Interviewer: The target is a MoaD/ThiS family protein from Chloroflexota, and the binder is an antibody Fv, numbered sequentially along each chain.

Target: MASGVAASGDEVCVMLVKVELLGDLGKSTEGGDKKVDIEVDEGITVGEVLERLGVTREQTWNAAMNGNLAYSTDIVTKDATLIVFPPIAGG

Starting design: VH: EVQLVQSGAEVKKPGESLNISCKASGYTFTDGWIAWVRQLPGKGLEWMGIIFPSDSDTRYSPSFQGQVTISADKSISTAYLQWRSLKASDSAVYYCARGIGFDDPEDLWGRGTLVTVSS VL: QSVLTQPPSVSGAPGQRVTISCAGSSSNPVSLNGVYWYQQLPGTAPKLLIYGNNKRASGVPDRFSGSKSGTSASLAITGLQAEDEADYYCQSFDFLPSFRIVFGTGTKVTVL

A model of the two together, with the target as the first chain:
């Protein structure tokens, strides 16, 4: 999908992040895919990855990175796996 | 009131099919997930799977993958648990529950459906 | 199968404190991503006591408390009362290799 060169490219360090979106969060991605591999620059946050995938700021979500709870501001680690799921909506 | 109402107890024979239901009322059915939980006689709680009714995204516990089918009908706010061919070992109480998020204090459980499979 | 291990039973006299542990096994470790505790009275559905490791659900007496330390979680019941006699289950989420809900094996609390 992405080229081997990041757009801002200072360090030319890209990493592959595996993302799984549960429920209708996957409707936000191009093609509606629930499992997406995305190339990103080092230093990107969880929230920024999700924005690139089309998950809007108006949506609420929870995430786990590498099996542990993660927040929007957490820095994505190399070769990370993200599982993203909607919160339980009350009434 | 907010509730999950499960279909009534079932007495079945091995090899028969079964579809039990879980009807939601008092909240927006598509705003969460529904989990199915088995409890064998005298045993603990076992997660079977979940469904997100908004788009029918369904995830199964590895122990139950291929053993049951979980589905939902949004038009009547109902989730289902289905067997094509029951076994005596399927005798249990089956609960539906609205899934709980990490910081959400609310839980909601059906009263359970007793399924008895005997020859 | 992923499972959270609990002692099969604990007992105490009225007014005593009992604790129930909850942890994954060494062969099947479970990350404790938010720990929930349920009380189940005979013939009834489970009822939420504790969510998010240590937060009490609405209407739950403060003699119930939850805690988590590393890979282990604990439910404490202080001032044990006869109505506390029930089965108790921990529950958490596991995300690797895929999303799972994991229940504990259950603990019967007996009031002597």
């Amino acid at each position: 999908m992405a080229s081997g060169v990041a757009a801002s490219g200072d360090e030319v360090c890209v990493m592959l992040v595996k993302v799984e979106l549960l429920g209708d969060l996957g409707k936000s991605t191009e093609g509606g895919d629930k499992k997406v591999d995305i190339e990103v620059d080092e230093g990107i946050t969880v929230g920024e990855v999700l924005e690139r995938l089309g998950v809007t700021r108006e949506q609420t979500w929870n995430a786990a990175m590498n099996g542990n709870l993660a927040y929007s501001t957490d820095i994505v680690t190399k070769d990370a796996t993200l599982i993203v799921f909607p919160p339980i909506a009350g009434g | 009131e907010v509730q999950l109402v499960q279909s009534g107890a079932e007495v079945k024979k091995p090899g028969e099919s079964l579809n039990i239901s879980c009807k939601a009322s008092g909240y927006t059915f598509t705003d969460g997930w529904i989990a199915w939980v088995r409890q064998l006689p005298g045993k603990g709680l076992e997660w079977m799977g979940i469904i997100f009714p908004s788009d029918s995204d369904t995830r199964y516990s590895p122990s139950f993958q291929g053993q049951v089918t979980i589905s939902a009908d949004k038009s009547i706010s109902t989730a289902y648990l289905q067997w094509r061919s029951l076994k005596a070992s399927d005798s249990a109480v089956y609960y539906c529950a609205r899934g709980i998020g990490f910081d959400d204090p609310e839980d909601l459980w059906g009263r359970g459906t007793l399924v008895t499979v005997s020859s | 199968q992923s499972v959270l291990t609990q002692p099969p039973s604990v007992s105490g006299a009225p007014g005593q404190r009992v604790t129930i542990s909850c942890a994954g096994s060494s062969s099947n470790p479970v990350s404790l991503n938010g720990v929930y505790w349920y009380q189940q009275l005979p013939g009834t559905a489970p009822k939420l006591l504790i969510y998010g490791n240590n937060k009490r659900a609405s209407g739950v007496p403060d003699r119930f408390s939850g805690s988590k330390s590393g890979t282990s979680a604990s439910l404490a019941i202080t001032g044990l009362q006869a109505e506390d006699e029930a089965d108790y289950y921990c529950q958490s989420f596991d995300f690797l290799p895929s999303f799972r809900i994991v229940f504990g094996t259950g603990t019967k609390v007996t009031v002597l």

How does it sit on the target?

Designer: It has no reliable placement. All structures and outcomes here are predictions, not measurements, and real binding may differ. Each step is compared with the reference, the best design so far.

Interviewer: We begin with heavy D31S, heavy I100L and light N33D. What happens?

Designer: The old residues have no contacts we can trust, and the set is a predicted loss. The variant is equally hard to place, so contacts offer no explanation.

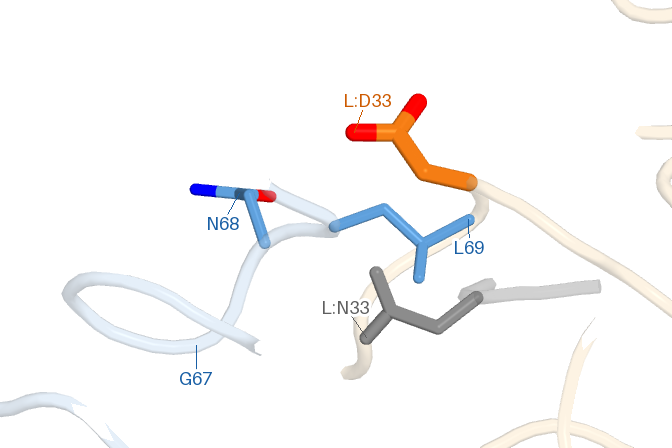
Light N33D with target Gly67, Asn68 and Leu69; close-ups show the old side chain gray, the new orange and target residues blue. Each close-up shows one of several predicted models, with close polar atoms joined by dashes; a bond that most other predictions lack is treated as absent in the text.

Interviewer: What about heavy W33Y with light P97D?

Designer: Again the old contacts are unknown. The pair is predicted to boost binding and becomes the reference. A pose emerges, with heavy Tyr33 against target Ile88 and light Asp97 grazing target Glu20 and Ile83. The smaller ring may fit better, or losing proline may relax the loop; neither change can be credited alone.

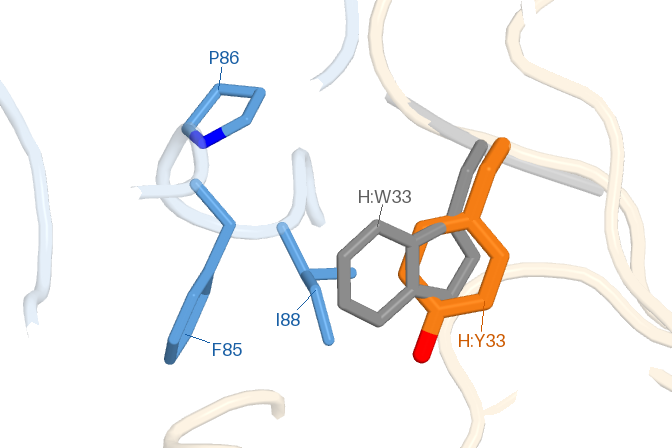
Heavy W33Y with target Phe85, Pro86 and Ile88.

Interviewer: And heavy F102D?

Designer: Phe102, in CDR-H3, rests against target Phe85 and Ile88. The variant is expected to be a weaker binder, and its placement becomes uncertain. A carboxylate probably makes a poor partner for those hydrophobic side chains.

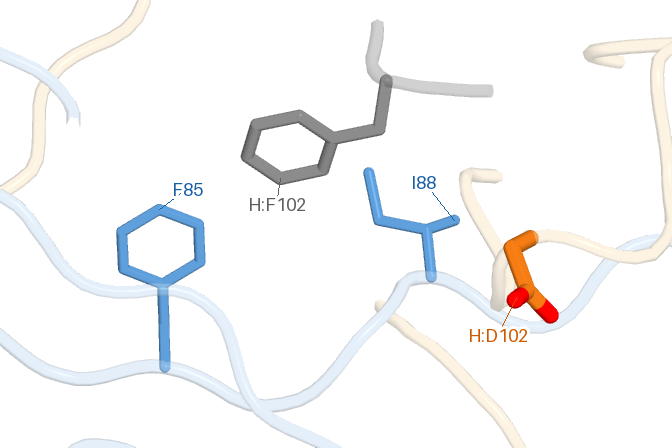
Heavy F102D, overlaid on the reference pose, with target Phe85 and Ile88.

Interviewer: Next come heavy R98M, light S31M and light S98H.

Designer: Heavy Arg98 has no consistent contact, light Ser31 hydrogen-bonds to target Asn68, and light Ser98 brushes target Glu20 and Ile83. The combination is computed to be unfavorable, with no dependable pose. Methionine cannot replace Ser31's hydroxyl, which may contribute.

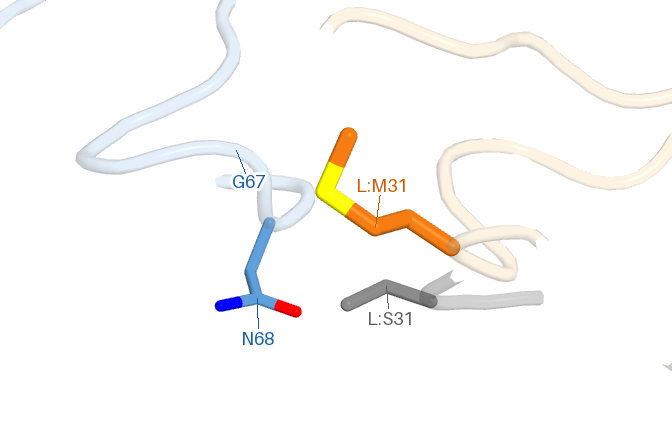
Light S31M with target Gly67 and Asn68.

Interviewer: What does light G34L do?

Designer: Gly34, in CDR-L1, makes no lasting contact. Predicted binding is essentially unchanged, so the reference keeps glycine. Leucine does reach target Leu69, but the added packing apparently brings no net benefit.

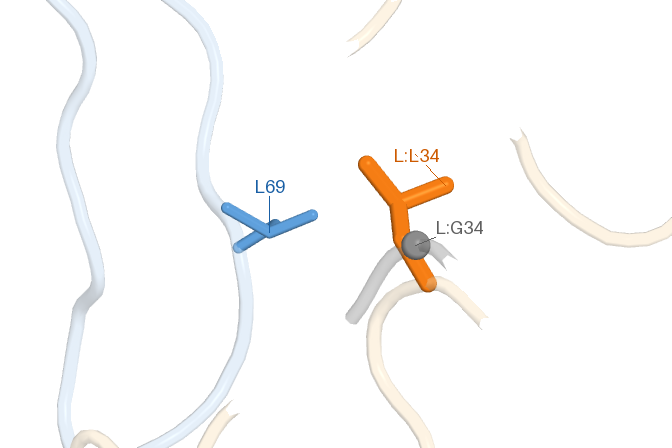
Light G34L with target Leu69.

Interviewer: How about D31Y, F52M and S54H, all heavy?

Designer: Asp31 skims target Ala89. In CDR-H2, Phe52 lies against target Leu22, Gly23 and Pro86, while Ser54 hydrogen-bonds to target Asp24. This step is a large predicted loss and leaves the pose unresolved. Giving up both a flat ring and a small hydrogen-bond donor could explain it.

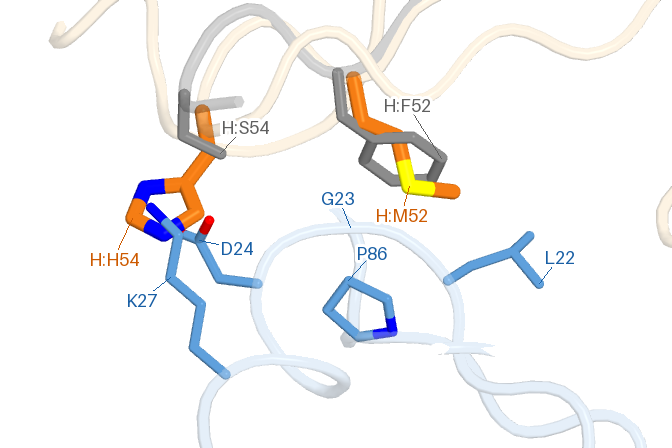
Heavy F52M and S54H, overlaid on the reference pose, with target Leu22, Gly23, Asp24, Lys27 and Pro86.

Interviewer: And light S98P alone?

Designer: That CDR-L3 serine only grazes target Glu20 and Ile83. The variant is predicted to bind far worse and cannot be placed reliably. Such faint contacts hardly explain this; proline may distort the loop by restricting its backbone.

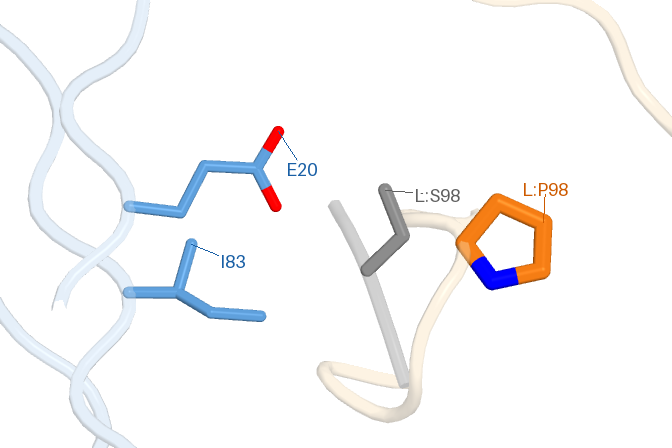
Light S98P with target Glu20 and Ile83.

Interviewer: What of light F95I with light D97F?

Designer: Phe95 nestles against target Ala64, Gly67, Leu69 and Phe85, and Asp97 lightly meets target Glu20 and Ile83. Together the changes are computed to be strongly unfavorable, and no clear pose remains. Isoleucine's branching near the backbone, or the new ring at 97, might disturb CDR-L3.

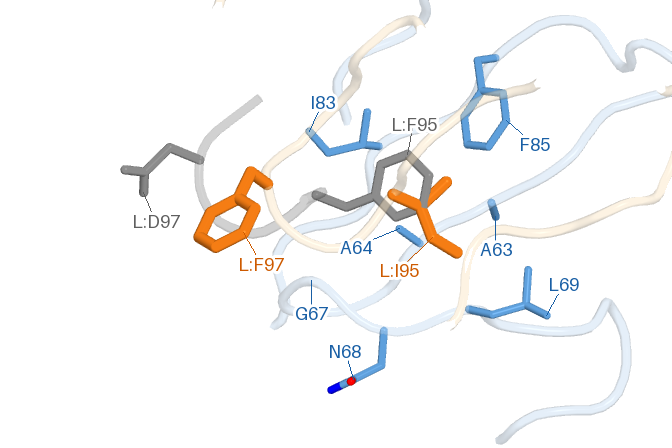
Light F95I and D97F with target Ala63, Ala64, Gly67, Asn68, Leu69, Ile83 and Phe85.

Interviewer: Now take heavy F102S, light S31A and light N33D.

Designer: Heavy Phe102 covers target Phe85 and Ile88, and light Ser31 bonds to target Asn68. Light Asn33 hydrogen-bonds to the backbone of target Gly67 and Leu69, also leaning on that leucine. The set is predicted to diminish binding sharply, leaving placement doubtful. It probably sacrifices hydrophobic packing and hydrogen bonds together, since neither alanine nor charged aspartate has a side-chain donor.

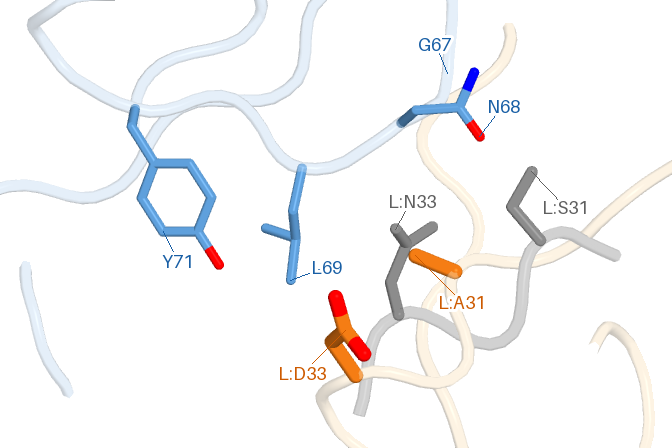
Light N33D and S31A, overlaid on the reference pose, with target Gly67, Asn68, Leu69 and Tyr71.

Interviewer: How does heavy R98K fare with light S98F?

Designer: The arginine has no stable target partner, and the serine just reaches target Glu20 and Ile83. This is expected to be a much weaker binder, with no trustworthy pose. The light loop may depend on serine for its shape, though the lysine could also matter.

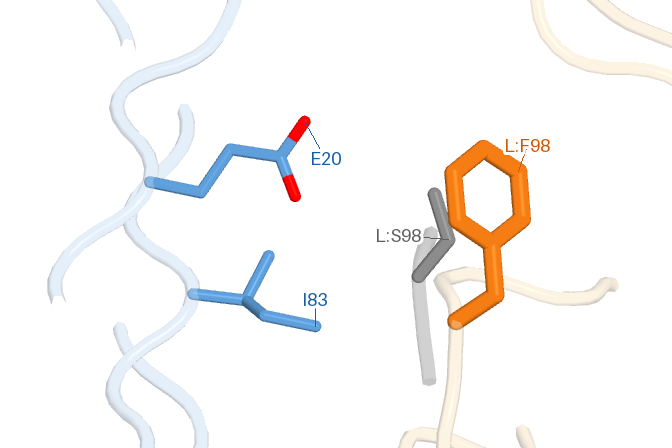
Light S98F with target Glu20 and Ile83.

Interviewer: And heavy F52M with light F99T?

Designer: Heavy Phe52 meets target Leu22, Gly23 and Pro86; light Phe99 presses against target Leu22 and Phe85. A large predicted loss follows, and the pose is uncertain. Removing both rings around target Leu22 plausibly undermines a shared hydrophobic patch.

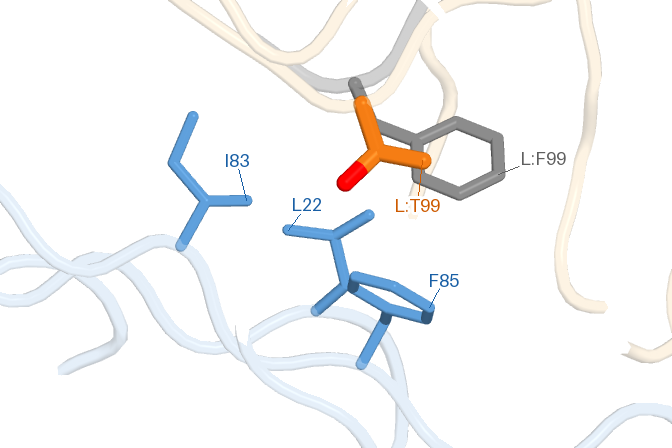
Light F99T, overlaid on the reference pose, with target Leu22, Ile83 and Phe85.

Interviewer: What about heavy G99E and light L96F?

Designer: The glycine brushes target Ile88, and the leucine skims target Asn66 and Gly67. The variant is predicted to bind worse and lacks a settled placement. Either larger side chain might crowd the interface.

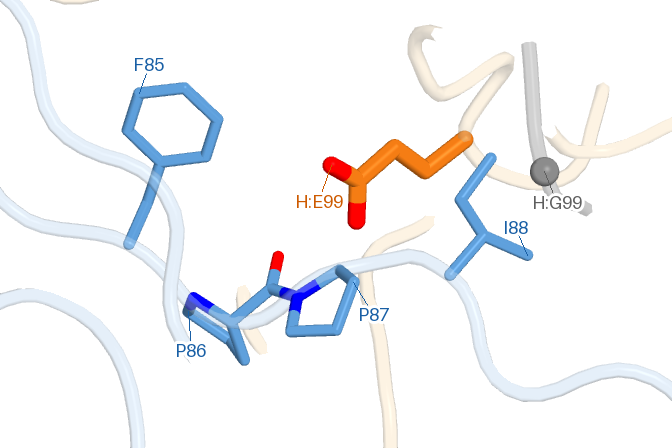
Heavy G99E with target Phe85, Pro86, Pro87 and Ile88.

Interviewer: Next are heavy T28I, heavy A97R and light F95L.

Designer: Neither heavy residue touches the target consistently, while light Phe95 contacts target Ala64, Gly67, Leu69 and Phe85. This is a predicted gain, and all three enter the reference. Light Leu95 keeps those partners except Leu69, and light Leu96 now settles against target Asn66. Heavy Ile28 grazes target Gly91; heavy Arg97 finds no regular partner. Leucine branches farther from the backbone than isoleucine and may suit light 95 better, but neither appears as a lone change.

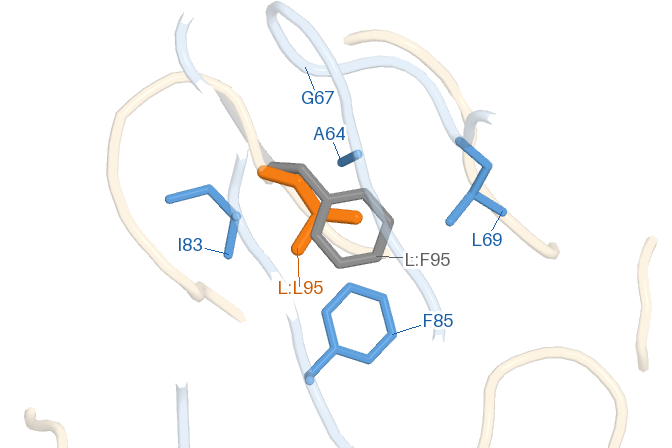
Light F95L with target Ala64, Gly67, Leu69, Ile83 and Phe85.

Interviewer: What happens with heavy D55Q and light S98G?

Designer: Heavy Asp55 touches target Gly23 and forms a salt bridge with target Lys34, while sitting near the like-charged target Asp24. Light Ser98 still brushes target Glu20 and Ile83. The pair is computed to be unfavorable, and the pose becomes unreliable. Losing the bridge may outweigh relieving the repulsion, or glycine may loosen CDR-L3.

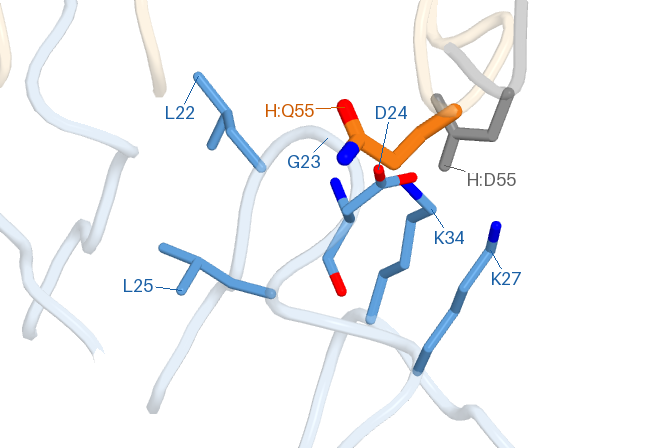
Heavy D55Q, overlaid on the reference pose, with target Leu22, Gly23, Asp24, Leu25, Lys27 and Lys34.

Interviewer: And light R100A?

Designer: Arg100, in CDR-L3, has no persistent target contact. The change is predicted to boost binding greatly and joins the reference. Alanine has no such contact either, but heavy Tyr33 gains packing against target Phe85, and heavy Phe102 gains packing and a backbone hydrogen bond with target Asn62. Light Leu95 loses its packing against target Gly67. Removing a long, charged side chain may let the loops seat differently.

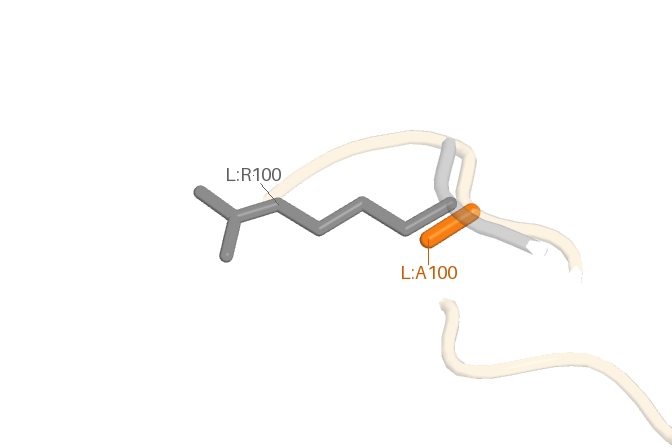
Light R100A, with no target residue near enough to draw.

Interviewer: Which design is best overall?

Designer: This one, carrying heavy T28I, W33Y and A97R with light F95L, P97D and R100A. It is predicted to bind far better than the start, with moderate confidence in its interface.

Final design: VH: EVQLVQSGAEVKKPGESLNISCKASGYIFTDGYIAWVRQLPGKGLEWMGIIFPSDSDTRYSPSFQGQVTISADKSISTAYLQWRSLKASDSAVYYCRRGIGFDDPEDLWGRGTLVTVSS VL: QSVLTQPPSVSGAPGQRVTISCAGSSSNPVSLNGVYWYQQLPGTAPKLLIYGNNKRASGVPDRFSGSKSGTSASLAITGLQAEDEADYYCQSFDLLDSFAIVFGTGTKVTVL

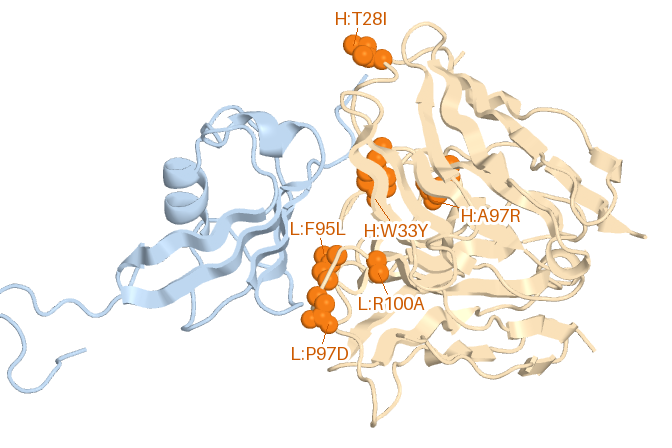
The final complex, target pale blue and binder pale orange, with side chains that differ from the start as orange spheres.

Interviewer: So what does this target want?

Designer: The predictions favor aromatic rings over target Leu22 and Phe85, supplied by heavy Tyr33, Phe52 and Phe102 and light Phe99. Light Leu95 and Leu96 add aliphatic packing at target Ala64, Asn66 and Gly67, while heavy Arg98 and Glu106 lie against target Ile88.

They also favor matched polar partners: heavy Asp55 and Asp57 for target Lys34, heavy Arg59 for target Glu20, and small donors at heavy Ser54, light Ser31 and light Asn33 for target Asp24, Asn68 and the backbone around Asn68, respectively.

In CDR-L3, they favor alanine over arginine at 100 and keeping serine at 98. They argue against proline there, against trading the central rings for small polar residues, and against removing hydrogen-bond donors, though much of that evidence comes from combined changes.